# Supplementary Note: Replacements at an Antibody Interface on an Archaeal Nuclease-like Domain

The most distinctive residue of this site is an aspartate in an exposed loop, reached by both antibody chains. The target is the Phage-Barnase-EndoU-ColicinE5/D-RelE like nuclease 2 domain-containing protein from *Candidatus* Bathyarchaeota archaeon; the sequence shown may be one domain of it. The binder is an antibody Fv.

Target: MEGCDEFTVSDNVVKHVFKRHRDWVNMIGLRSVEDVKTFMMDVLKRPDEVYRDNFNGNIRYFLRRISDDYWLCVITVGSEARTAYLINQKKYSRYRVARWL

Starting design: VH: EVQLQESGPSLVKPSQTLSLTCSVTGDSIRRTEWSWIRKFPGNKLEYMGYIFNKRSKYYHPSLKSRISITRDTSKNQYYLQLNSVTTEDTATYYCARVGYQYWGQGTSVTVSS VL: DIVLTQSPATLSVTPGDSVSLSCRASQSVSTNLHWYQQKSHESPRLLIKYASTLMSGIPSRFSGSGSGTDFTLSINSVETEDFGMYFCQQSKEKPKTFGGGTKLEIK

Folding the sequences together gives this model.
């Protein structure tokens, strides 16, 4: 296996994601803090795509394809998850050109 | 690894309902889109529709009046029903996960008297 | 619906030849154009996503180019396992549509 298989998803990060991202959390059916944590861990374990930030090599983007229109992106610094949000088609195309290696 | 497998009848009579099952292993069918695609004789491919959950589905406009896609998350399966079939529905039917890297093997369905 | 026209309908080649397959869209699809291979009795296999991004595990002899309405799949030095059908597919607008395919066959 390439890289570290262990990731840390703290309860504080999960609560932050759950509270700050209510729109997409509800849209994809994540009804609790525990649902958010479970799904973030699943994305980190089985991402569809992984990219490194072109400005800071310690930052990685783990993408899970949700629909034709959206990916869930979990962002890590080192082995620690820092946040998660949806990326739409426009943002995906932009990031592929301008942000990701 | 994600694996998909179609199952159902290979022969259906005109005017009947075609019912197919896609069994998924290696991933939960929750929280992502799962699709049905068919390939007609002559190598024409058609996206039929997808399911995300009970309230979020898409059906090809030409099929909207007679197609239904449903799922059973406890069995990790999703289903195609196509009502009032004709010989023009003869095709190989595939199930696929969003991103379309993972497909079932396909199941051949003939609609004939 | 966006119509994708693939040409030629059939390419007959000898292993080692290099070939290009064309896909033309009836209106701009930007880079939302994808290429699939389908061999006899198999499901489609995604080769290239977003016009030019090669999928993991696909040999480097495959490449894609184009944007807007004109797209090309290139195979440099065809191998015997490459024979089969090739389809382009657009994801710019619903319904998503496929081209009619190009058959790559041994001469």
């Amino acid at each position: 296996m390439e890289g570290c298989d262990e990731f840390t998803v703290s309860d504080n990060v999960v609560k932050h994601v759950f509270k700050r991202h209510r729109d997409w959390v509800n849209m994809i059916g994540l009804r609790s803090v525990e649902d958010v944590k479970t799904f973030m861990m699943d994305v980190l374990k089985r991402p569809d795509e992984v990219y490194r930030d072109n400005f800071n090599g310690n930052i990685r983007y783990f993408l899970r394809r949700i629909s034709d229109d959206y990916w869930l992106c979990v962002i890590t610094v080192g082995s620690e998850a820092r946040t998660a949000y949806l990326i739409n088609q426009k943002k995906y195309s932009r990031y592929r050109v301008a942000r990701w290696l | 690894e994600v694996q998909l497998q179609e199952s159902g009848p290979s022969l259906v009579k005109p005017s009947q309902t075609l019912s197919l099952t896609c069994s998924v292993t290696g991933d939960s069918i929750r929280r992502t889109e799962w699709s049905w695609i068919r390939k007609f004789p002559g190598n024409k491919l058609e996206y039929m529709g997808y399911i995300f959950n009970k309230r979020s589905k898409y059906y090809h406009p030409s099929l909207k009046s007679r197609i239904s896609i449903t799922r059973d998350t406890s069995k990790n399966q999703y289903y195609l029903q196509l009502n009032s079939v004709t010989t023009e529905d003869t095709a190989t039917y595939y199930c696929a996960r969003v991103g379309y890297q993972y497909w079932g093997q396909g199941t051949s369905v003939t609609v004939s008297s | 619906d966006i119509v994708l026209t693939q040409s030629p309908a059939t390419l007959s080649v000898t292993p080692g030849d290099s070939v290009s397959l064309s896909c033309r869209a009836s209106q701009s699809v930007s880079t939302n154009l994808h290429w699939y291979q389908q061999k006899s009795h198999e499901s489609p296999r995604l080769l290239i996503k977003y016009a030019s991004t090669l999928m993991s595990g696909i040999p480097s002899r495959f490449s894609g180019s184009g944007s807007g309405t004109d797209f090309t799949l290139s195979i440099n030095s065809v191998e015997t396992e490459d024979f089969g059908m090739y389809f382009c597919q657009q994801s710019k607008e619903k319904p998503k549509t496929f081209g009619g395919g190009t058959k790559l066959e041994i001469k």

Residues are numbered straight along each chain; H: and L: mark the binder's heavy and light chains. Every structure and every effect on binding described here was computed, not measured.

The aspartate is target D68. In the starting design it paired with L:K96 but also lay close to the like-charged H:E33. Around it, target I28, L30, F39 and I66 offered nonpolar surface, D48 and R64 offered charge, and W71, Y92 and R96 faced the light chain. Each round began from the working design, the best so far, which changed only when a round came out ahead.

## Round 1. H:Y100T and L:K96G

In CDR-H3, H:Y100 made only slight contact with target D68. In CDR-L3, L:K96 packed against D68 and formed a salt bridge with it. The pair came out far behind in the prediction, and the working design stood. The new complex could not be placed reliably, so its contacts cannot be read. Losing the positive charge opposite D68 is a likely contributor.

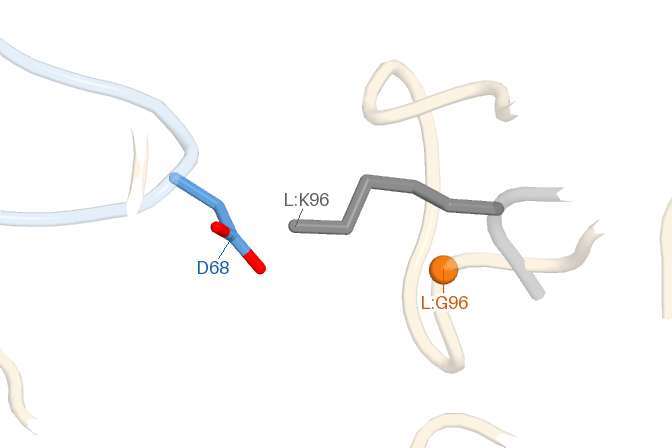
L:K96G beside target D68, with the old side chain in gray, the new one in orange and the target residue in blue. Each close-up shows one of several predicted models, with close polar atoms joined by dashes; the text follows the consensus of the predictions, so the two can differ.

## Round 2. H:F52H and H:V98T

H:F52, in CDR-H2, packed on target I28 and I66; H:V98, in CDR-H3, packed on R65, S67 and D68. Together the replacements were predicted to weaken binding, and neither was kept. H:H52 only grazed I28 and I66. H:T98 still packed on R65 and S67, and its side chain hydrogen-bonded to D68 and to the backbone of S67 and D68. H:Y100 also gained contact with D68. The more polar histidine probably suited the nonpolar patch less well.

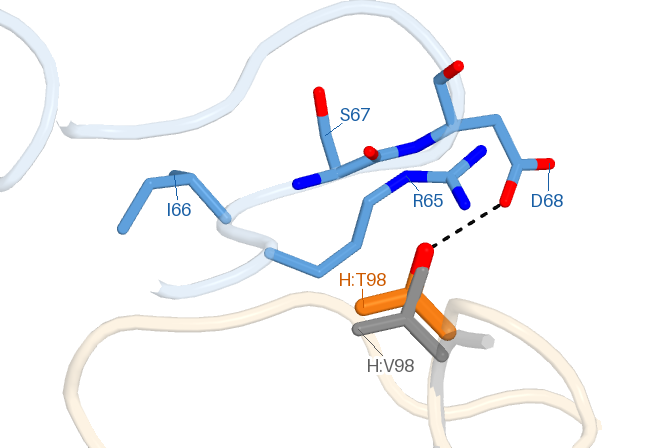
H:V98T near target R65, I66, S67 and D68.

## Round 3. H:T32Q and H:V98N

H:T32, in CDR-H1, packed on target I66, while H:V98 covered R65, S67 and D68. This round fell far behind in the prediction, leaving the working design unchanged. No trustworthy arrangement emerged from which to read contacts. Both new side chains end in polar amides, which may fit poorly where nonpolar packing had been.

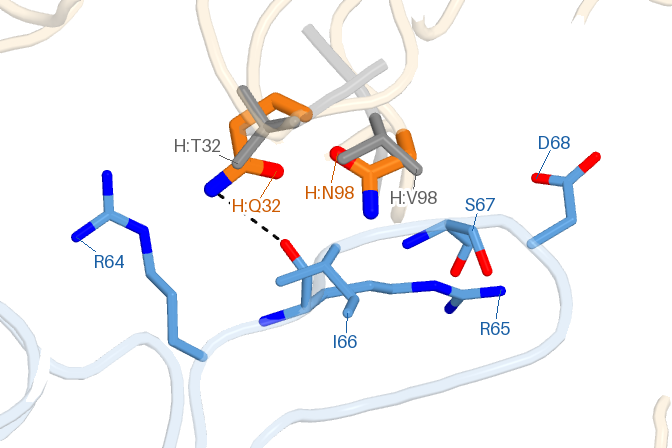
H:V98N and H:T32Q near target R64, R65, I66, S67 and D68.

## Round 4. H:G26V, H:R97I and L:K96H

H:G26, in CDR-H1, had no steady target contact. H:R97, in CDR-H3, bridged to target D48 despite lying near the like-charged R64, and L:K96 held D68. The triple replacement was predicted to weaken binding greatly and was dropped. Its interface was not resolved with confidence. Isoleucine cannot replace arginine's charge opposite D48, a plausible part of the loss.

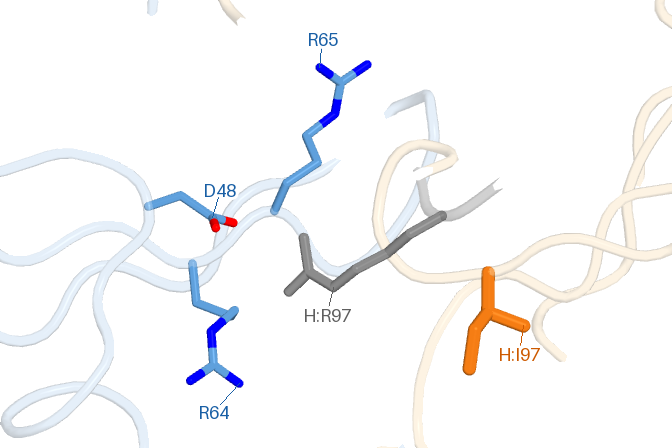
H:R97I near target D48, R64 and R65.

## Round 5. H:G99S, L:Y50H and L:T53I

H:G99, in CDR-H3, lightly touched target R65. In CDR-L2, L:Y50 packed on Y92 and L:T53 hydrogen-bonded to R96. The prediction put this combination far behind, so the working design carried on. With three changes and no dependable placement, the cause stayed open.

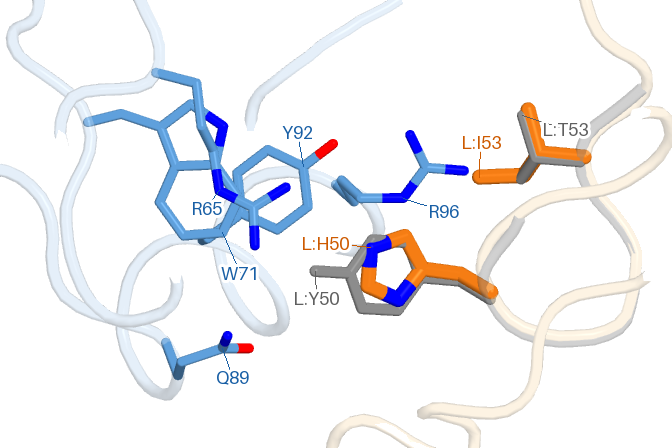
L:Y50H and L:T53I, laid onto the earlier design's pose, near target R65, W71, Q89, Y92 and R96.

## Round 6. H:D27E, H:R31W and L:K49W

H:D27, in CDR-H1, bridged to target R64 but sat near D42, a like charge. Its neighbor H:R31 packed on L30 and F39 and hydrogen-bonded to the backbone of G29. The framework residue L:K49 bridged to E49. Predicted binding was about the same, and the replacements were not carried forward. H:E27 and L:W49 made only slight contacts, with R64 and Y92, while H:W31 packed on L30, T38 and F39. Tryptophan's broad nonpolar surface may have offset lost charge pairing.

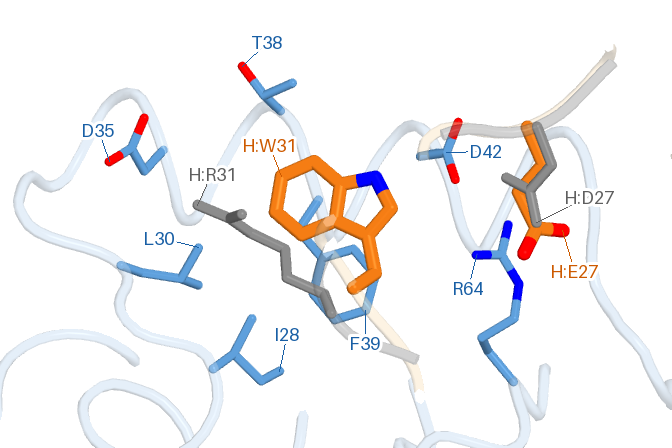
H:R31W and H:D27E near target I28, L30, D35, T38, F39, D42 and R64.

## Round 7. H:D27T, H:F52W and L:Y50F

Before replacement, H:D27 bridged to target R64, H:F52 packed on I28 and I66, and L:Y50 packed on Y92. The trio came out behind in the prediction; the working design was retained. H:T27 had no steady contact, H:W52 packed on M27, I66 and S67, and L:F50 packed on W71 and Y92. Threonine has no charge to offer R64, one possible cost among three simultaneous changes.

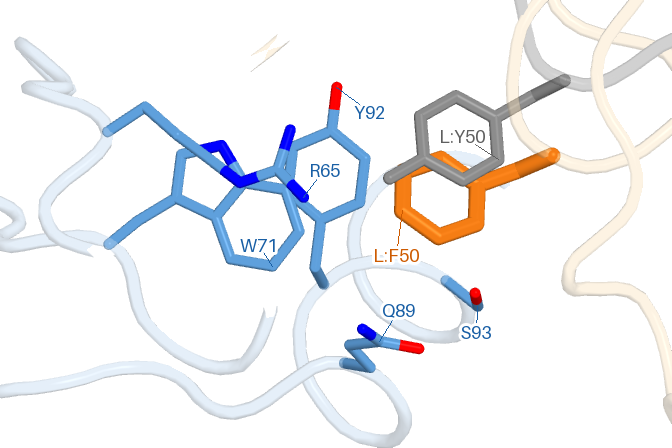
L:Y50F near target R65, W71, Q89, Y92 and S93.

## Round 8. H:D27E, H:Y100N and L:Y50R

H:D27 bridged to target R64, H:Y100 brushed D68, and L:Y50 packed on Y92. These replacements were predicted to weaken binding by a wide margin and went no further. The whole pose shifted. H:E27 now lay near the like-charged D48, H:N100 had no steady contact, and L:R50 packed on Q89. H:R31 left L30 and F39 for a salt bridge with D42. Losing the aromatic side chain beside Y92 may have hurt, though the shift blurs any single explanation.

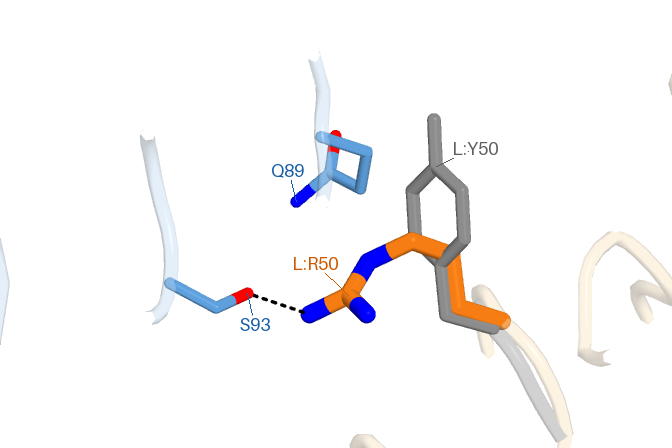
L:Y50R near target Q89 and S93, with the old binder laid onto the new pose.

## Round 9. L:Y50F and L:T53I

Both residues sit in CDR-L2: L:Y50 packed on target Y92, and L:T53 hydrogen-bonded to R96. This pair came out ahead in the prediction and became the working design. L:F50 packed on W71 and Q89, L:I53 packed on R96, and L:K49 gained a hydrogen bond to Y92. Several heavy-chain contacts disappeared, including the hydrogen bond from H:E33 to the backbone of D68. Greater nonpolar contact by the light chain is the likely gain, but the two replacements were not separated.

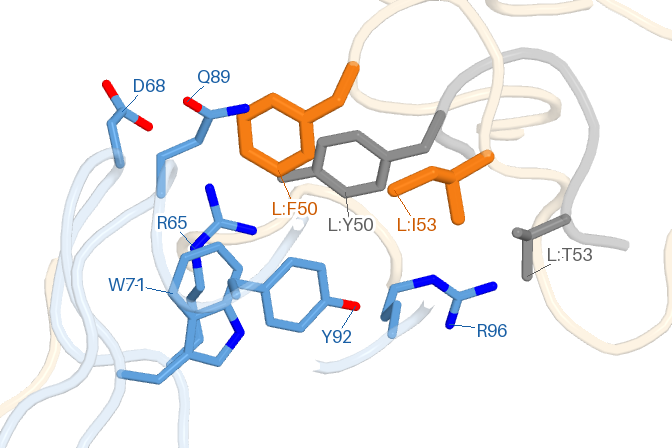
L:Y50F and L:T53I near target R65, D68, W71, Q89, Y92 and R96.

## Round 10. H:G99K and L:F50P

H:G99 still touched target R65 lightly, and L:F50 packed on W71 and Q89. The new pair fell far behind in the prediction, and the working design held. Its placement was too uncertain to show contacts. Proline lacks the aromatic ring that had met W71, a reasonable partial explanation.

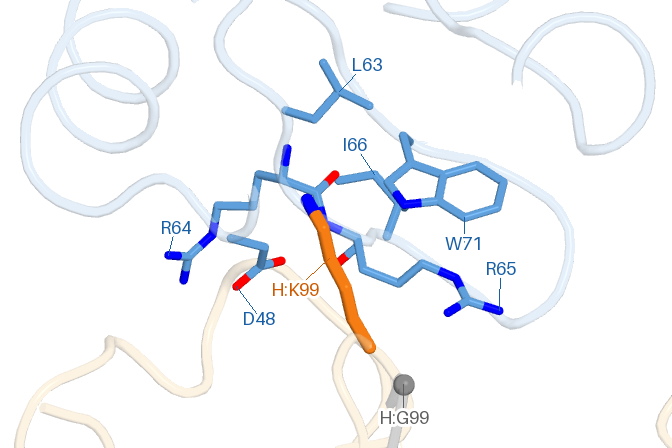
H:G99K, laid onto the earlier design's pose, near target D48, L63, R64, R65, I66 and W71.

## Round 11. H:S28D and H:R97S

H:S28, in CDR-H1, made slight contact with target R64; H:R97 bridged to D48. Together, the replacements were predicted to weaken binding strongly and were set aside. Neither new residue made steady contact. H:F52 gained packing on M27, and the side chain of H:N53 hydrogen-bonded to M27's backbone, but H:R31 lost L30. Serine's lack of charge opposite D48 probably mattered.

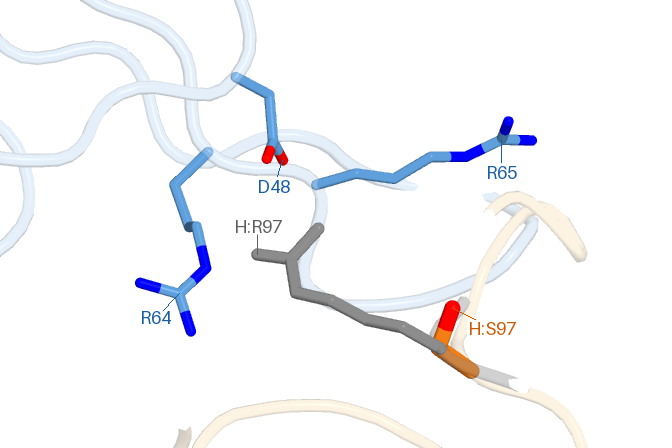
H:R97S near target D48, R64 and R65.

## Round 12. H:G99P, L:S91T and L:K96Q

H:G99 brushed target R65, L:S91 in CDR-L3 had no steady contact, and L:K96 packed on and bridged to D68. The prediction placed the trio far behind, with no change to the working design. Again the contacts were unreadable. Glutamine is polar but uncharged, so it could not restore lysine's charge pairing with D68.

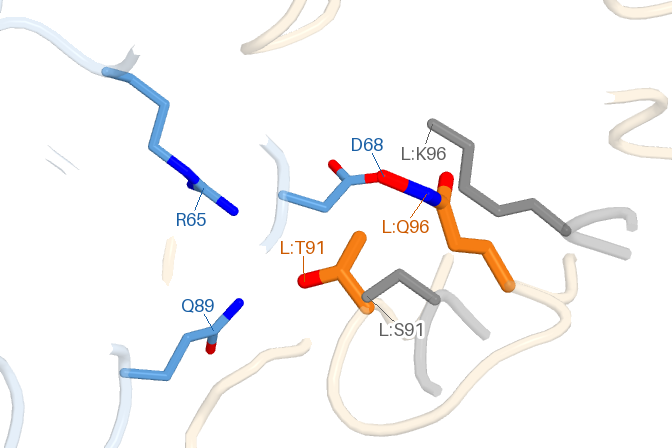
L:K96Q and L:S91T near target R65, D68 and Q89.

## Round 13. H:V98T and H:G99S

In the working design, H:V98 packed on target R65 and S67, and H:G99 touched R65 lightly. The double replacement came out far behind in the prediction and was not adopted. H:T98 kept that packing and its side chain hydrogen-bonded to D68 and its backbone; H:S99 packed on R65. H:D27 lost a salt bridge with R46. The added contacts do not explain so large a drop.

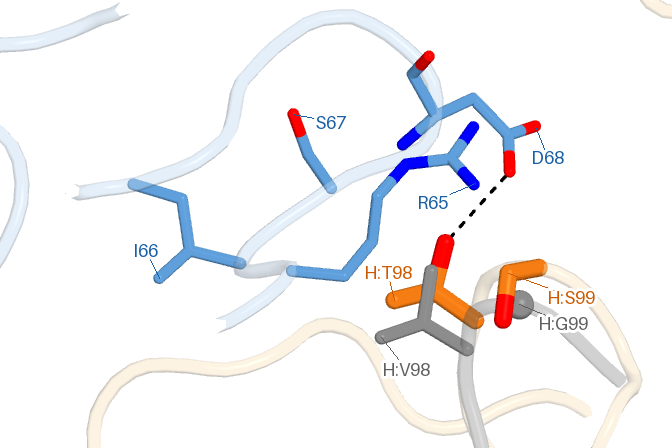
H:V98T and H:G99S near target R65, I66, S67 and D68.

## Round 14. H:R31I, H:T32Q and L:F50H

H:R31 packed on target L30 and F39, H:T32 on I66, and L:F50 on W71 and Q89. The combination was predicted to weaken binding greatly, so the working design remained. H:I31 packed on I28 and F39. H:Q32 kept I66 and hydrogen-bonded to R64 and the backbone of R65. L:H50 packed on Y92 instead of W71 and Q89. The more polar ring at L:50 may have been a poorer match, but the three effects cannot be separated.

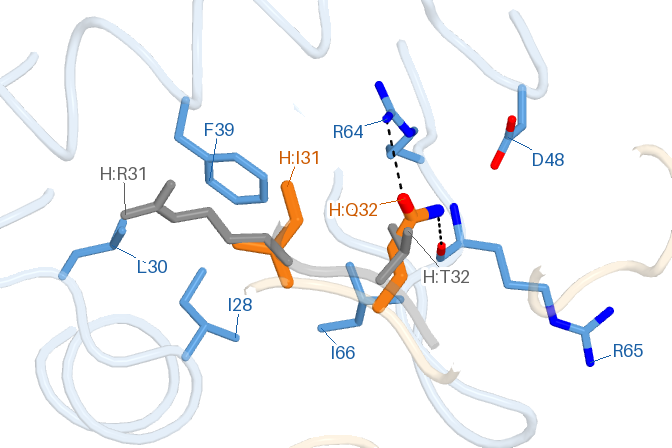
H:R31I and H:T32Q near target I28, L30, F39, D48, R64, R65 and I66.

## Round 15. H:G99M and L:I53P

H:G99 made slight contact with target R65, while L:I53 packed on R96. Predicted binding fell far behind, and both replacements were discarded. H:M99 packed on R65, but L:P53 hardly met R96. H:E33 regained a hydrogen bond to the backbone of D68, while H:D27 lost its bridge to R46. Added bulk at H:99 may have strained the fit, though the contacts do not show this.

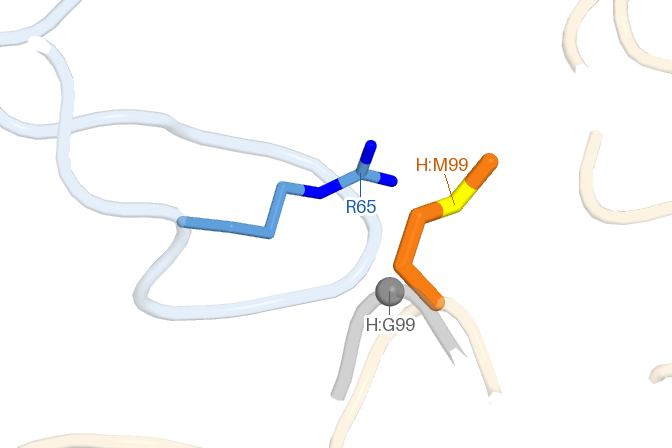
H:G99M near target R65.

## Round 16. H:R31Y, H:T32L and H:E33Q

These neighbors in CDR-H1 had distinct roles: H:R31 packed on target L30 and F39, H:T32 packed on I66, and H:E33 shared a backbone hydrogen bond with I66 and packed on S67 while lying near the like-charged D68. The triple replacement was predicted to strengthen binding and became the working design. H:Y31 packed on I28, L30 and F39; H:L32 kept I66. H:Q33 kept the backbone bond, packed on S67 and D68, and its side chain hydrogen-bonded to D68 and its backbone. Removing the negative charge near D68 is a likely benefit, although no single replacement was isolated.

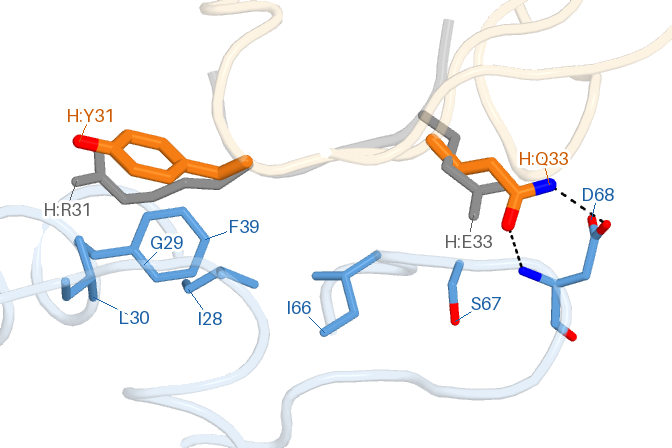
H:R31Y and H:E33Q near target I28, G29, L30, F39, I66, S67 and D68.

## Round 17. L:I53T and L:S91D

L:I53 packed on target R96; L:S91 had no steady contact. The prediction showed no clear change, and the working design was kept. L:T53 both packed on and hydrogen-bonded to R96, while L:D91 lightly touched R65 and Q89. Threonine's hydrogen bond may have compensated for its smaller nonpolar surface.

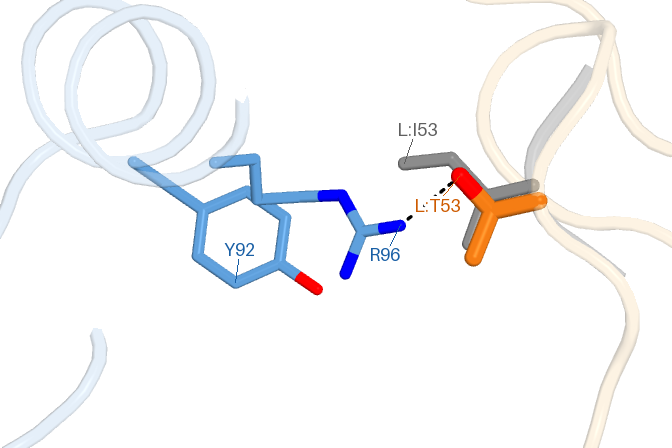
L:I53T near target Y92 and R96.

## Round 18. H:F52Y and L:F50Q

H:F52 packed on target M27 and I28, and L:F50 on W71, Q89 and Y92. The pair came out behind in the prediction, and the working design was unchanged. H:Y52 packed on S67 instead, and L:Q50 only grazed Q89. Reduced nonpolar contact on both chains is the likely reason.

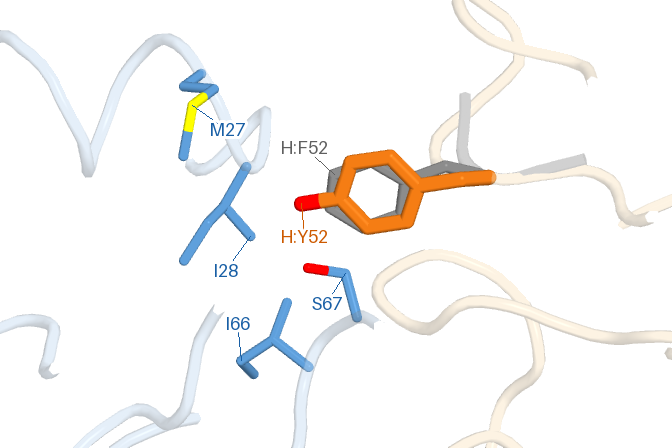
H:F52Y near target M27, I28, I66 and S67.

## The final design

The best design was the one formed in Round 16, carrying L:Y50F, L:T53I, H:R31Y, H:T32L and H:E33Q. It came out far ahead of the starting design in the prediction, with a confidently modelled interface. Whether it binds in reality is unknown.

Final design: VH: EVQLQESGPSLVKPSQTLSLTCSVTGDSIRYLQWSWIRKFPGNKLEYMGYIFNKRSKYYHPSLKSRISITRDTSKNQYYLQLNSVTTEDTATYYCARVGYQYWGQGTSVTVSS VL: DIVLTQSPATLSVTPGDSVSLSCRASQSVSTNLHWYQQKSHESPRLLIKFASILMSGIPSRFSGSGSGTDFTLSINSVETEDFGMYFCQQSKEKPKTFGGGTKLEIK

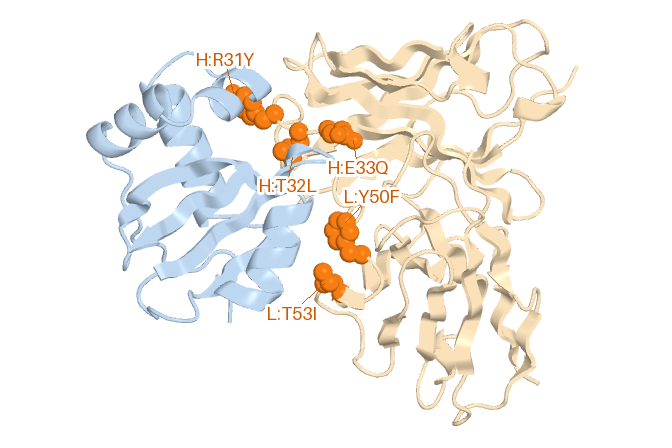
The whole final complex, with the target in pale blue, the binder in pale orange and the side chains that differ from the start as orange spheres.

## What this target wants from a binder

The predictions favor a neutral hydrogen-bonding side chain at H:33, where glutamine met target D68 without glutamate's like charge. They also favor keeping lysine at L:96: every replacement there appeared in a round that fell far behind. The same held for arginine at H:97, the partner of D48.

Nonpolar surface matters on both sides of D68. Phenylalanine at H:52 covered M27 and I28, and H:31 and H:32 did best as tyrosine and leucine, against I28, L30, F39 and I66. Glutamine at H:32 twice accompanied large losses. At L:50, phenylalanine suited W71, Q89 and Y92 best, while histidine, arginine, proline and glutamine all appeared in losing rounds. L:53 seemed to accept isoleucine or threonine beside R96.

The predictions advise against changing valine at H:98 or glycine at H:99, even when a replacement adds contacts. Most of these lessons come from combined replacements, so they are best taken as leanings, not as proven effects of single residues.